# Editing a nanobody against a DUF1311 protein

The surface covered by this nanobody is a patch of helices and adjoining loops on a DUF1311 domain-containing protein from Alphaproteobacteria. All structures and outcomes here come from prediction, and none has been checked by experiment.

Target sequence: MKRLAFLIAAMLATVTVAHAQQIPRYDAAAYCRQISDTGGGSAVVYNGCMDMEQNAYNKRKPQWPSLPAKTRAYCDSLARMGGGGSYTVLDGCIDMEIGAVGSTPALALEWQGTYL

Starting nanobody: QVQLVESGGGLVQAGGSLRLSCTASGYTSSIVLLAWYRQAPGKERELVAAIFTGNNTAYADSVKGRFTISRDNTKNTVSLQMDSLKPEDTAVYYCNAITFNARTGEFNAFWGQGTQVTVSS

In silico complex, binder last:
Amino acid sequence: MKRLAFLIAAMLATVTVAHAQQIPRYDAAAYCRQISDTGGGSAVVYNGCMDMEQNAYNKRKPQWPSLPAKTRAYCDSLARMGGGGSYTVLDGCIDMEIGAVGSTPALALEWQGTYL
Amino acid sequence: QVQLVESGGGLVQAGGSLRLSCTASGYTSSIVLLAWYRQAPGKERELVAAIFTGNNTAYADSVKGRFTISRDNTKNTVSLQMDSLKPEDTAVYYCNAITFNARTGEFNAFWGQGTQVTVSS
């Protein structure tokens, strides 16, 4: 009785951890449509944006489970702020949180308005 | 308010080169896209080139291989190097910025006043 209940609780704990480690799902098409529509409505802008979203997703999907939990939570929150969410925003946030030592691209931060 | 100031337009012979520059100031939101558009007389404004925050670029087919968009983050400038210019490149060129405000979820567009490029045969 006690040993069976312990095994069930352990299996539930492992399932919960696995779900928390999946890369978030964003509606990147909605994000890219907002960018293109806000500007000149260019299909070239939309397609370029979608290519960037796909590349960022492909880069971070395999790495996502190995990221610190605080980095995952913070960067997911930031990436969801506009449209349907953005993997390019997620990727940039992760670079700043784990890849940056000292002179992280301050120019990219300046262009992004780091203090959102 | 984002302010965009263009420079570098002028008159050039076909086959020549020009470099346009655009300086952005006054932004408090993230700039997610910088772009150059152009408008020739009697035509709709069209995209020429765009550069995203990750330095990825996109170009109209008519300018691929001849034009290069780049940015200099130390001077808060975006540039368009235009090589092998043709008379059909004659237009007013506009700098464009798209911002995203994470507090409001709003995207906004800003435009420069435009700079004339004239390519003579």
């Amino acid at each position: 009785m006690k040993r069976l209940a312990f095994l069930i609780a352990a299996m539930l704990a492992t399932v919960t951890v696995a779900h928390a480690q999946q890369i978030p799902r964003y509606d990147a098409a909605a994000y890219c449509r907002q960018i293109s529509d806000t500007g000149g409505g260019s299909a070239v802008v939309y397609n370029g944006c979608m290519d960037m979203e796909q590349n960022a997703y492909n880069k971070r999907k395999p790495q996502w489970p190995s990221l610190p939990a605080k980095t995952r939570a913070y960067c997911d929150s930031l990436a969801r702020m506009g449209g349907g969410g953005s993997y390019t925003v997620l990727d940039g946030c992760i670079d700043m949180e784990i890849g940056a030592v000292g002179s992280t691209p301050a120019l990219a931060l300046e262009w992004q308005g780091t203090y959102l | 308010q984002v302010q965009l100031v263009e420079s570098g337009g002028g008159l050039v012979q076909a086959g020549g080169s020009l470099r346009l520059s655009c300086t952005a100031s006054g932004y408090t939101s993230s700039i997610v896209l910088l772009a150059w558009y152009r408008q020739a007389p009697g035509k709709e404004r069209e995209l020429v080139a765009a550069i995203f925050t990750g330095n990825n670029t996109a170009y109209a087919d008519s300018v691929k291989g001849r034009f290069t968009i780049s940015r200099d983050n130390t001077k808060n400038t975006v540039s368009l190097q235009m090589d092998s210019l043709k008379p059909e490149d004659t237009a007013v060129y506009y700098c464009n910025a798209i911002t995203f405000n994470a507090r409001t979820g709003e995207f906004n567009a800003f435009w420069g006043q435009g700079t004339q490029v004239t390519v003579s045969s």

Numbering runs sequentially along each chain and follows no antibody scheme. Edited residues belong to the binder, and the residues they contact belong to the target. Each mutant is built on and compared with the baseline, the best design so far.

## Mutant 1

Q: In CDR1, I31 has no steady contact and L33 packs on target V45. What follows from I31->V with L33->F?

A: The mutant underperforms badly in silico, and no reliable binding pose emerges. A phenyl ring may be too bulky beside V45, though the two edits cannot be separated.

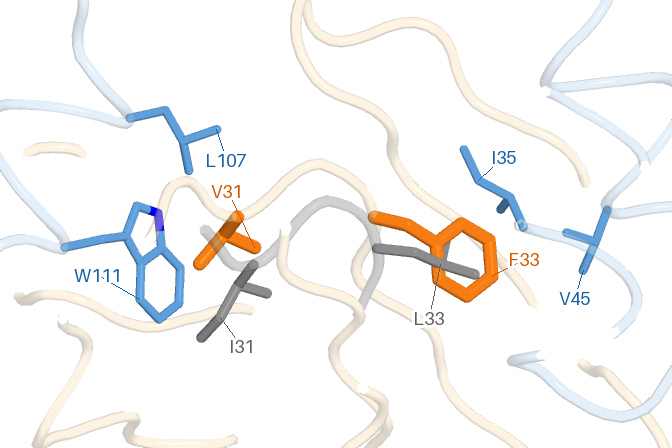
L33->F and I31->V near target I35 and V45, with old side chains gray, new ones orange and target residues blue. Throughout, dashed lines are the polar contacts of just the one model drawn; the text follows the consensus of the predictions, so the two can differ.

## Mutant 2

Q: F52 in CDR2 lies against target G48, C49 and M52, while N108 in CDR3 grazes T38. How do F52->I and N108->D fare?

A: The result is a far poorer predicted binder, with no trustworthy pose. Glycine leaves a flat spot on a helix, which a ring may cover better than branched isoleucine. The new negative charge could also contribute.

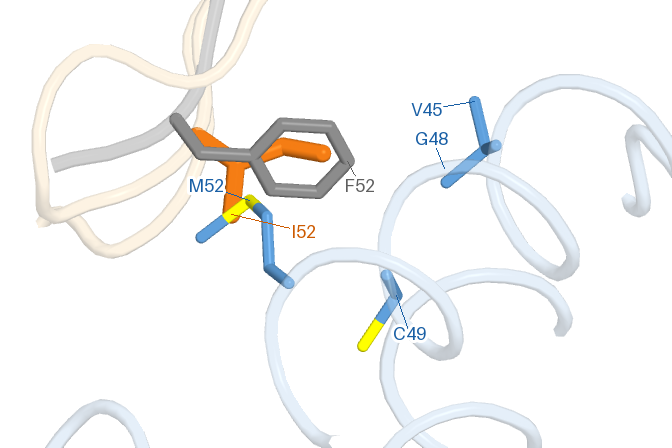
F52->I laid onto the baseline pose, with target V45, G48, C49 and M52.

## Mutant 3

Q: What if F52->I, at the same G48, C49 and M52 patch, is paired with A109->T, whose alanine packs on target T38?

A: This mutant is far inferior by the score and cannot be placed with confidence. Suspicion falls on the shared F52->I, but the second edit in each pair could be harmful too.

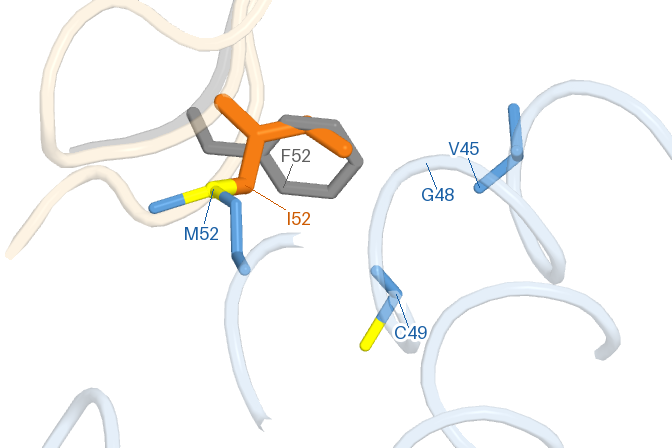
F52->I with target V45, G48, C49 and M52.

## Mutant 4

Q: Y27 makes no lasting contact, Y59 brushes target V44, and N108 brushes T38. What comes of Y27->L, Y59->S and N108->L?

A: Predicted binding is about unchanged. L27 stays off the target, and S59 and L108 keep the same faint contacts, suggesting that these positions are peripheral.

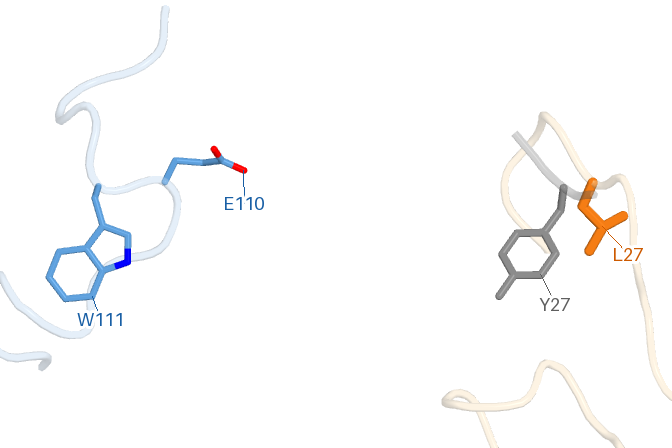
Y27->L with target E110 and W111.

## Mutant 5

Q: A102 in CDR3 packs on target M81. What does A102->P do?

A: The mutant outperforms the baseline in silico and replaces it. The pose shifts, and P102 lightly touches L78, M81 and V89. Such light contacts hardly explain the gain; proline may instead hold the loop in a favorable shape.

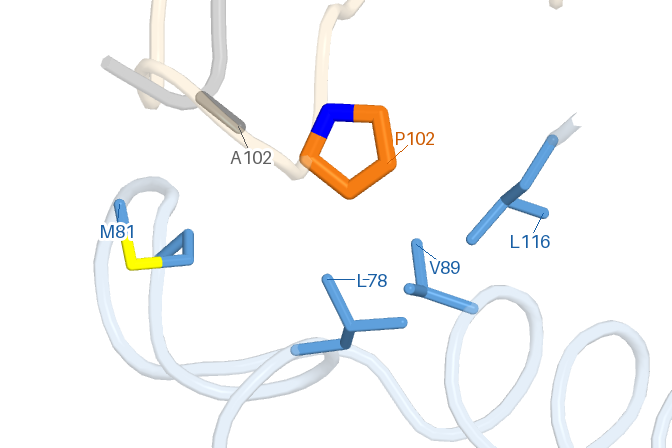
A102->P with target L78, M81, V89 and L116.

## Mutant 6

Q: N108 only skims target T38. Does lengthening it with N108->Q matter?

A: The mutant is a poorer predicted binder. Q108 still skims T38, but neighboring binder F107 loses its packing on G82. A small loop disturbance is possible, though length alone is an unlikely cause, since leucine was tolerated in mutant 4.

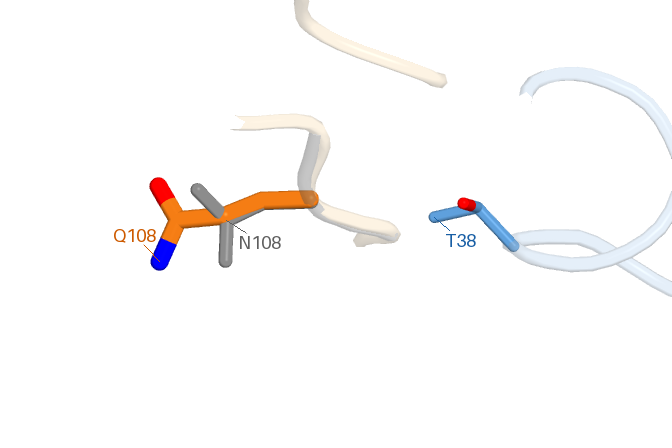
N108->Q with target T38.

## Mutant 7

Q: In CDR2, G54 has no stable contact and N56 packs on target M52. What is the effect of G54->K with N56->Y?

A: The pair is superior by the score and joins the baseline. K54 forms salt bridges with D91 and D95, despite the like charge of target K59 nearby. Y56 packs on both M52 and N55. Charge pairing and broader packing could each help, and this mutant cannot apportion the credit.

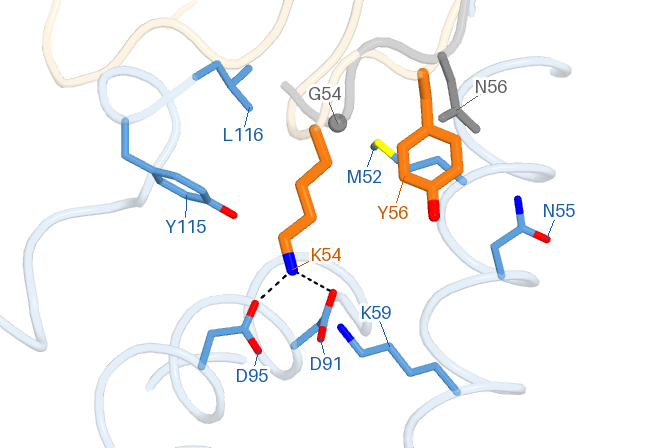
N56->Y and G54->K with target M52, N55, K59, D91 and D95.

## Mutant 8

Q: S29 has no steady contact, K54 pairs with target D91 and D95, and A109 rests on T38. How do S29->L, K54->N and A109->Q perform?

A: They underperform by a wide margin in silico, leaving no dependable pose. Neutral asparagine cannot form salt bridges, and glutamine may crowd T38, but no single cause is established.

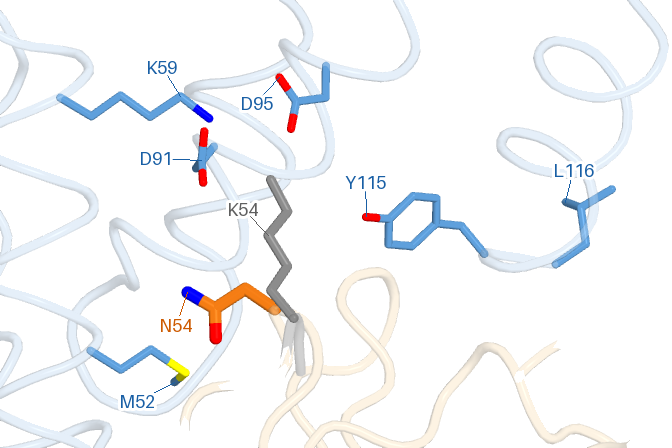
K54->N with target M52, K59, D91 and D95.

## Mutant 9

Q: K54 bridges to target D91 and D95, and P102 now packs on target L78 and W111. What happens with K54->V and P102->D?

A: The mutant is inferior by the score. V54 has no steady contact and D102 only grazes M81, while binder Y56 trades N55 for G48 and a hydrogen bond to D51. Either the lost salt bridges or a carboxylate in nonpolar surroundings could be responsible.

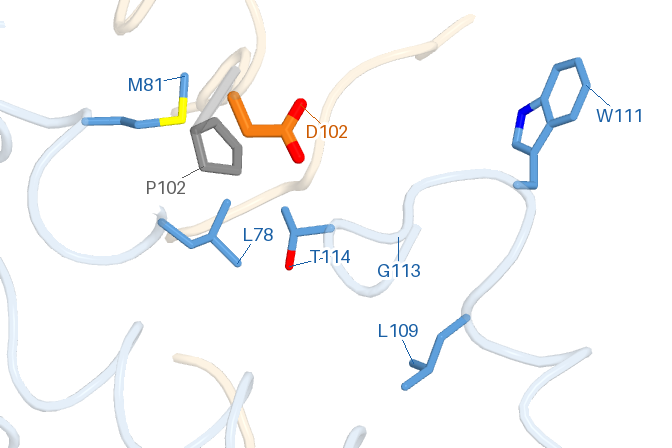
P102->D with target L78, M81 and W111.

## Mutant 10

Q: A109 packs on target T38. What does the larger side chain of A109->L bring?

A: It yields a much poorer predicted binder. L109 still packs on T38, but binder L33 loses V45, and binder Y37 gives up its packing and backbone hydrogen bond at G40, bonding to G39 instead. The bulk probably nudges the binder out of position. Crowding would also fit mutants 3 and 8, which enlarge this residue.

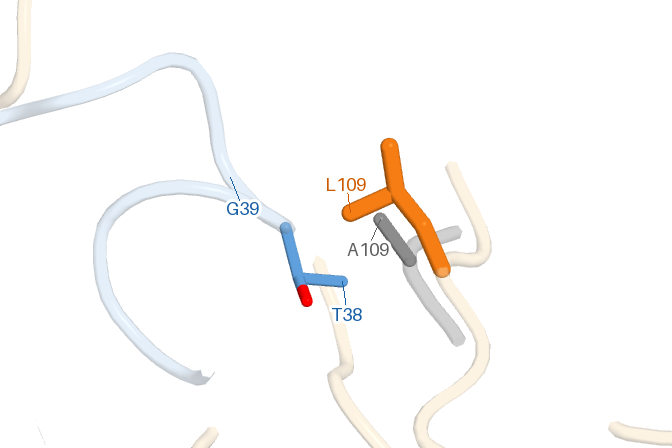
A109->L with target T38 and G39.

## Mutant 11

Q: T28 and S29 lack steady contacts, while K54 pairs with target D91 and D95. How do T28->Q, S29->N and K54->W turn out?

A: In silico, the mutant underperforms heavily. W54 packs on target T88, V89, G92 and W111, N29 brushes T114 and Y115, and Q28 stays clear. New packing apparently fails to replace the salt bridges, although the CDR1 edits may share the blame.

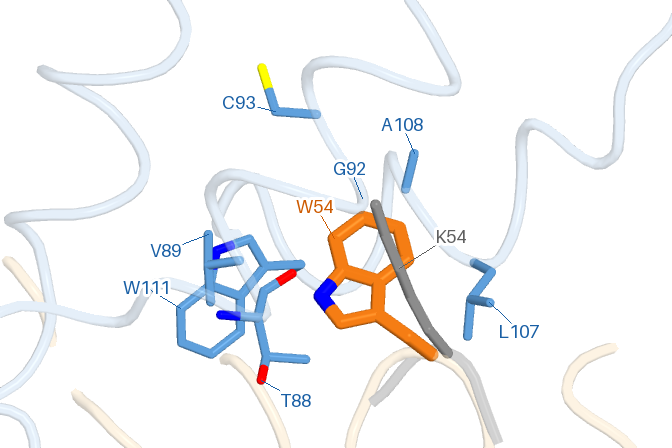
K54->W, with the old binder laid onto the new pose, near target T88, V89, G92 and W111.

## Mutant 12

Q: I31 has no consistent contact with the target. What does I31->S change?

A: The mutant is level with the baseline by the score and is not carried forward. S31 grazes L116, and binder Y56 moves from N55 toward G48 and D51. A large nonpolar side chain seems unnecessary at 31 in this baseline.

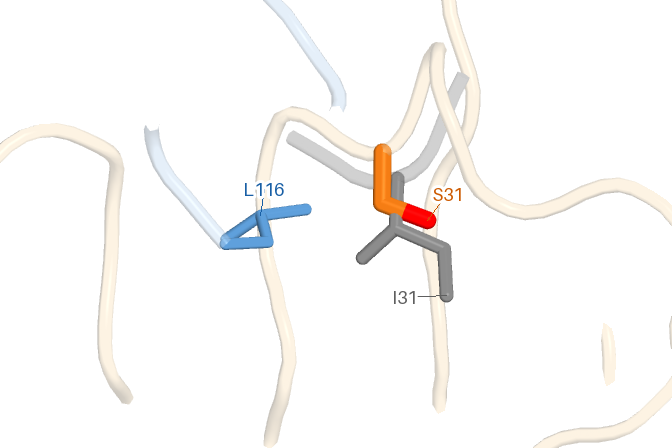
I31->S with target L116.

## Mutant 13

Q: Y56 covers target M52 and N55, and F107 packs on Y31, Q34, I35 and T38. What results from Y56->G with F107->Y?

A: The pair makes a poorer predicted binder. G56 scarcely reaches M52, Y107 loses Y31, and binder W111 no longer packs on G39. Removing the ring at 56 is a plausible cause, but the added hydroxyl at 107 cannot be excluded.

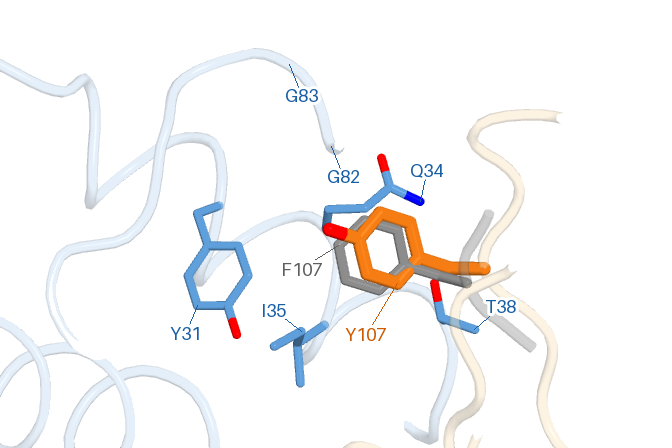
F107->Y with target Y31, Q34, I35 and T38.

## Mutant 14

Q: In CDR3, I98 packs on target T38, G105 brushes M81 and G82, and N108 brushes T38. How do I98->V, G105->L and N108->T fare?

A: Together they outperform in silico and form the new baseline. L105 packs on M81, while V98 and T108 keep their predecessors' contacts. Binder P102 moves from L78 to M81, binder L33 gains I35, and binder W111 loses G39. Leucine against methionine is an appealing hydrophobic explanation, but no edit is isolated.

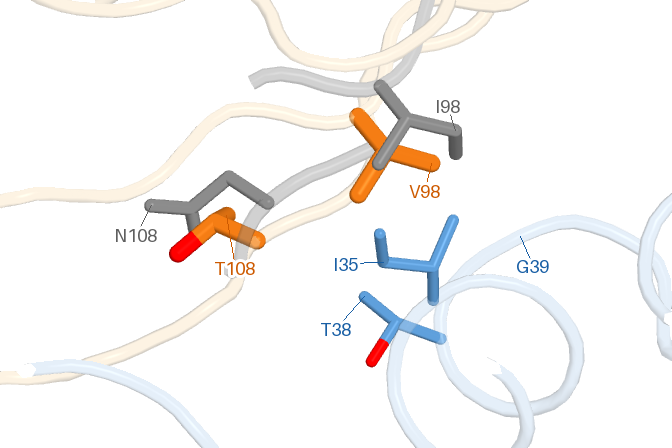
I98->V and N108->T with target I35, T38 and G39.

## Mutant 15

Q: V32 packs on target I35, F52 on V45, G48, C49 and M52, and Y56 on M52 and N55. What do V32->P, F52->N and Y56->T do?

A: The mutant is greatly inferior by the score, and its pose is uncertain. Both rings over M52 give way to small polar groups, probably stripping away packing. Proline may also distort CDR1.

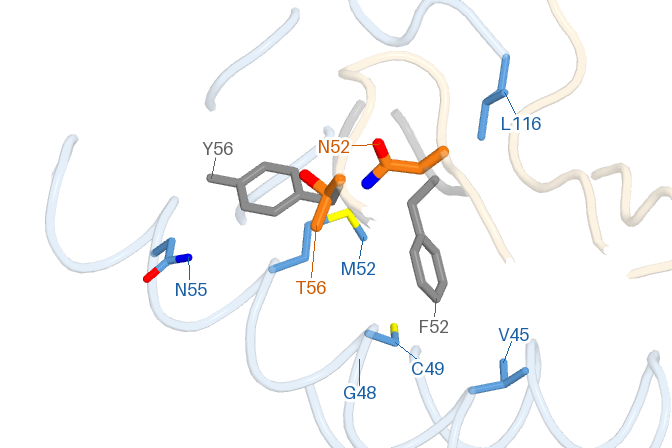
F52->N and Y56->T laid onto the baseline pose, with target V45, G48, C49, M52 and N55.

## Mutant 16

Q: Y56 spans target M52 and N55. What happens when Y56->N restores the starting residue?

A: The reversion underperforms in silico. N56 keeps M52 but loses N55. This single edit shows that tyrosine contributes in its own right, probably through its broader surface, which also fits the results with glycine and threonine.

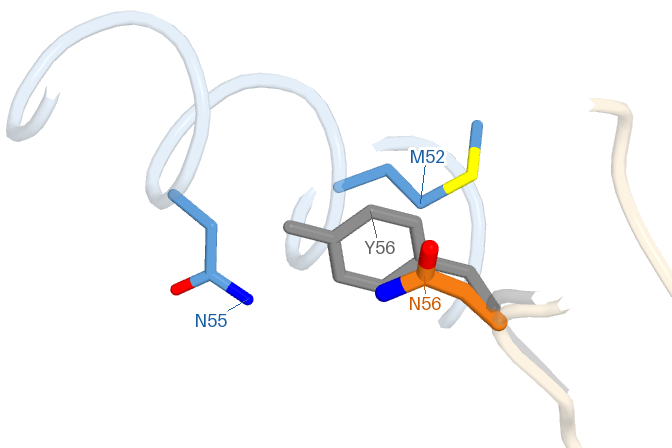
Y56->N with target M52 and N55.

## Mutant 17

Q: I31 now lightly touches target L116. What is the outcome of I31->N?

A: The mutant is a poorer predicted binder. N31 has no steady contact; binder L33 loses I35, P102 loses M81, and Y56 trades N55 for G48 and D51. Serine was tolerated in an earlier baseline, so polarity alone is a weak explanation, and the cause remains unclear.

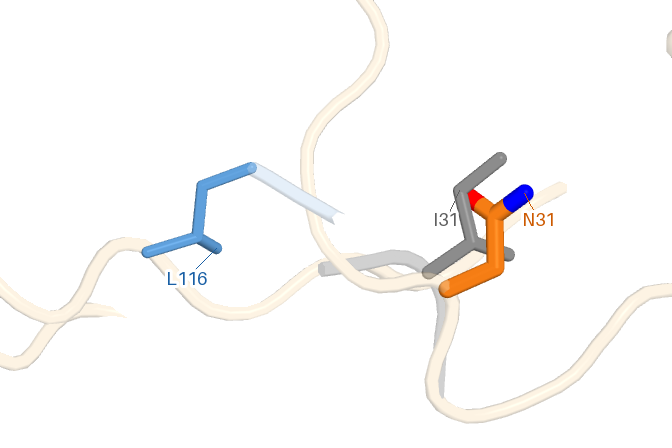
I31->N with target L116.

## Mutant 18

Q: L33 packs on target I35 and V45, and L34 on L116. What follows from L33->G with L34->N?

A: By the score, the mutant is far inferior. Neither new residue holds a contact, and binder Y37 loses S42. Lost hydrophobic packing is the likely reason, although the edits could also destabilize the nanobody's fold.

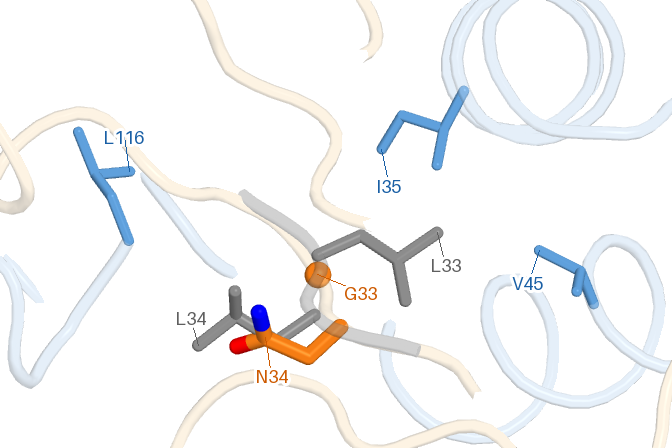
L33->G and L34->N with target I35, V45 and L116.

## Mutant 19

Q: S29 has no lasting contact, and F107 packs on target Y31, Q34, I35, T38 and G82. How do S29->V and F107->Y compare with the baseline?

A: They roughly match it in silico, so the baseline stays. Y107 retains only Q34 and T38, V29 grazes Y115, and binder I31 and L34 gain packing on target W111. Gains may offset losses. Tyrosine appears tolerable at 107, pointing toward Y56->G as the problem in mutant 13.

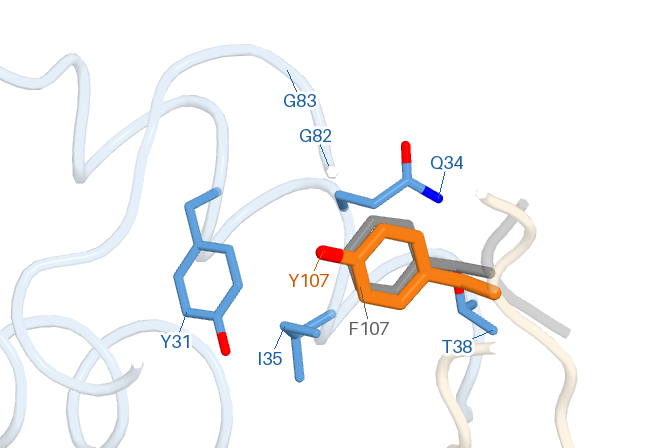
F107->Y with target Y31, Q34, I35, T38 and G82.

## The final design

Mutant 14 is the best overall, carrying G54->K, N56->Y, I98->V, A102->P, G105->L and N108->T. It is a far better predicted binder than the start, and its interface is modelled with confidence.

Final nanobody: QVQLVESGGGLVQAGGSLRLSCTASGYTSSIVLLAWYRQAPGKERELVAAIFTKNYTAYADSVKGRFTISRDNTKNTVSLQMDSLKPEDTAVYYCNAVTFNPRTLEFTAFWGQGTQVTVSS

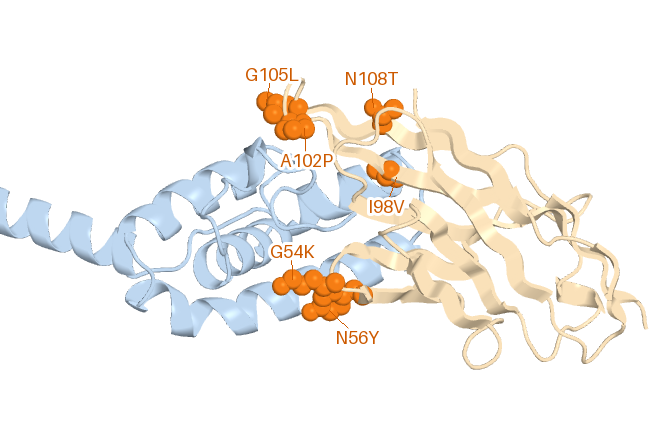
The final complex, with the target pale blue, the binder pale orange and side chains that differ from the start as orange spheres.

## What this target wants

The predictions favor aromatic rings at binder positions 52 and 56, covering the target helix from V45 to N55. They favor lysine at 54, facing target D91 and D95, although every edit there came with others. In CDR1, the leucines at 33 and 34 supply nonpolar packing on target I35, V45 and L116.

In CDR3, the favored design sets F100, P102 and L105 against target M81, and an aromatic residue at 107 over Q34 and T38. Position 109 is best kept as small as alanine, which appears to preserve the hydrogen bond from binder Y37 to the backbone of target G40.

The predictions disfavor bulk at 109, removal of the CDR2 rings or the charge at 54, and loss of the CDR1 leucines. Binder positions 27 and 59 seem forgiving, but marginal contact does not guarantee freedom: asparagine at 31 and glutamine at 108 each weaken predicted binding.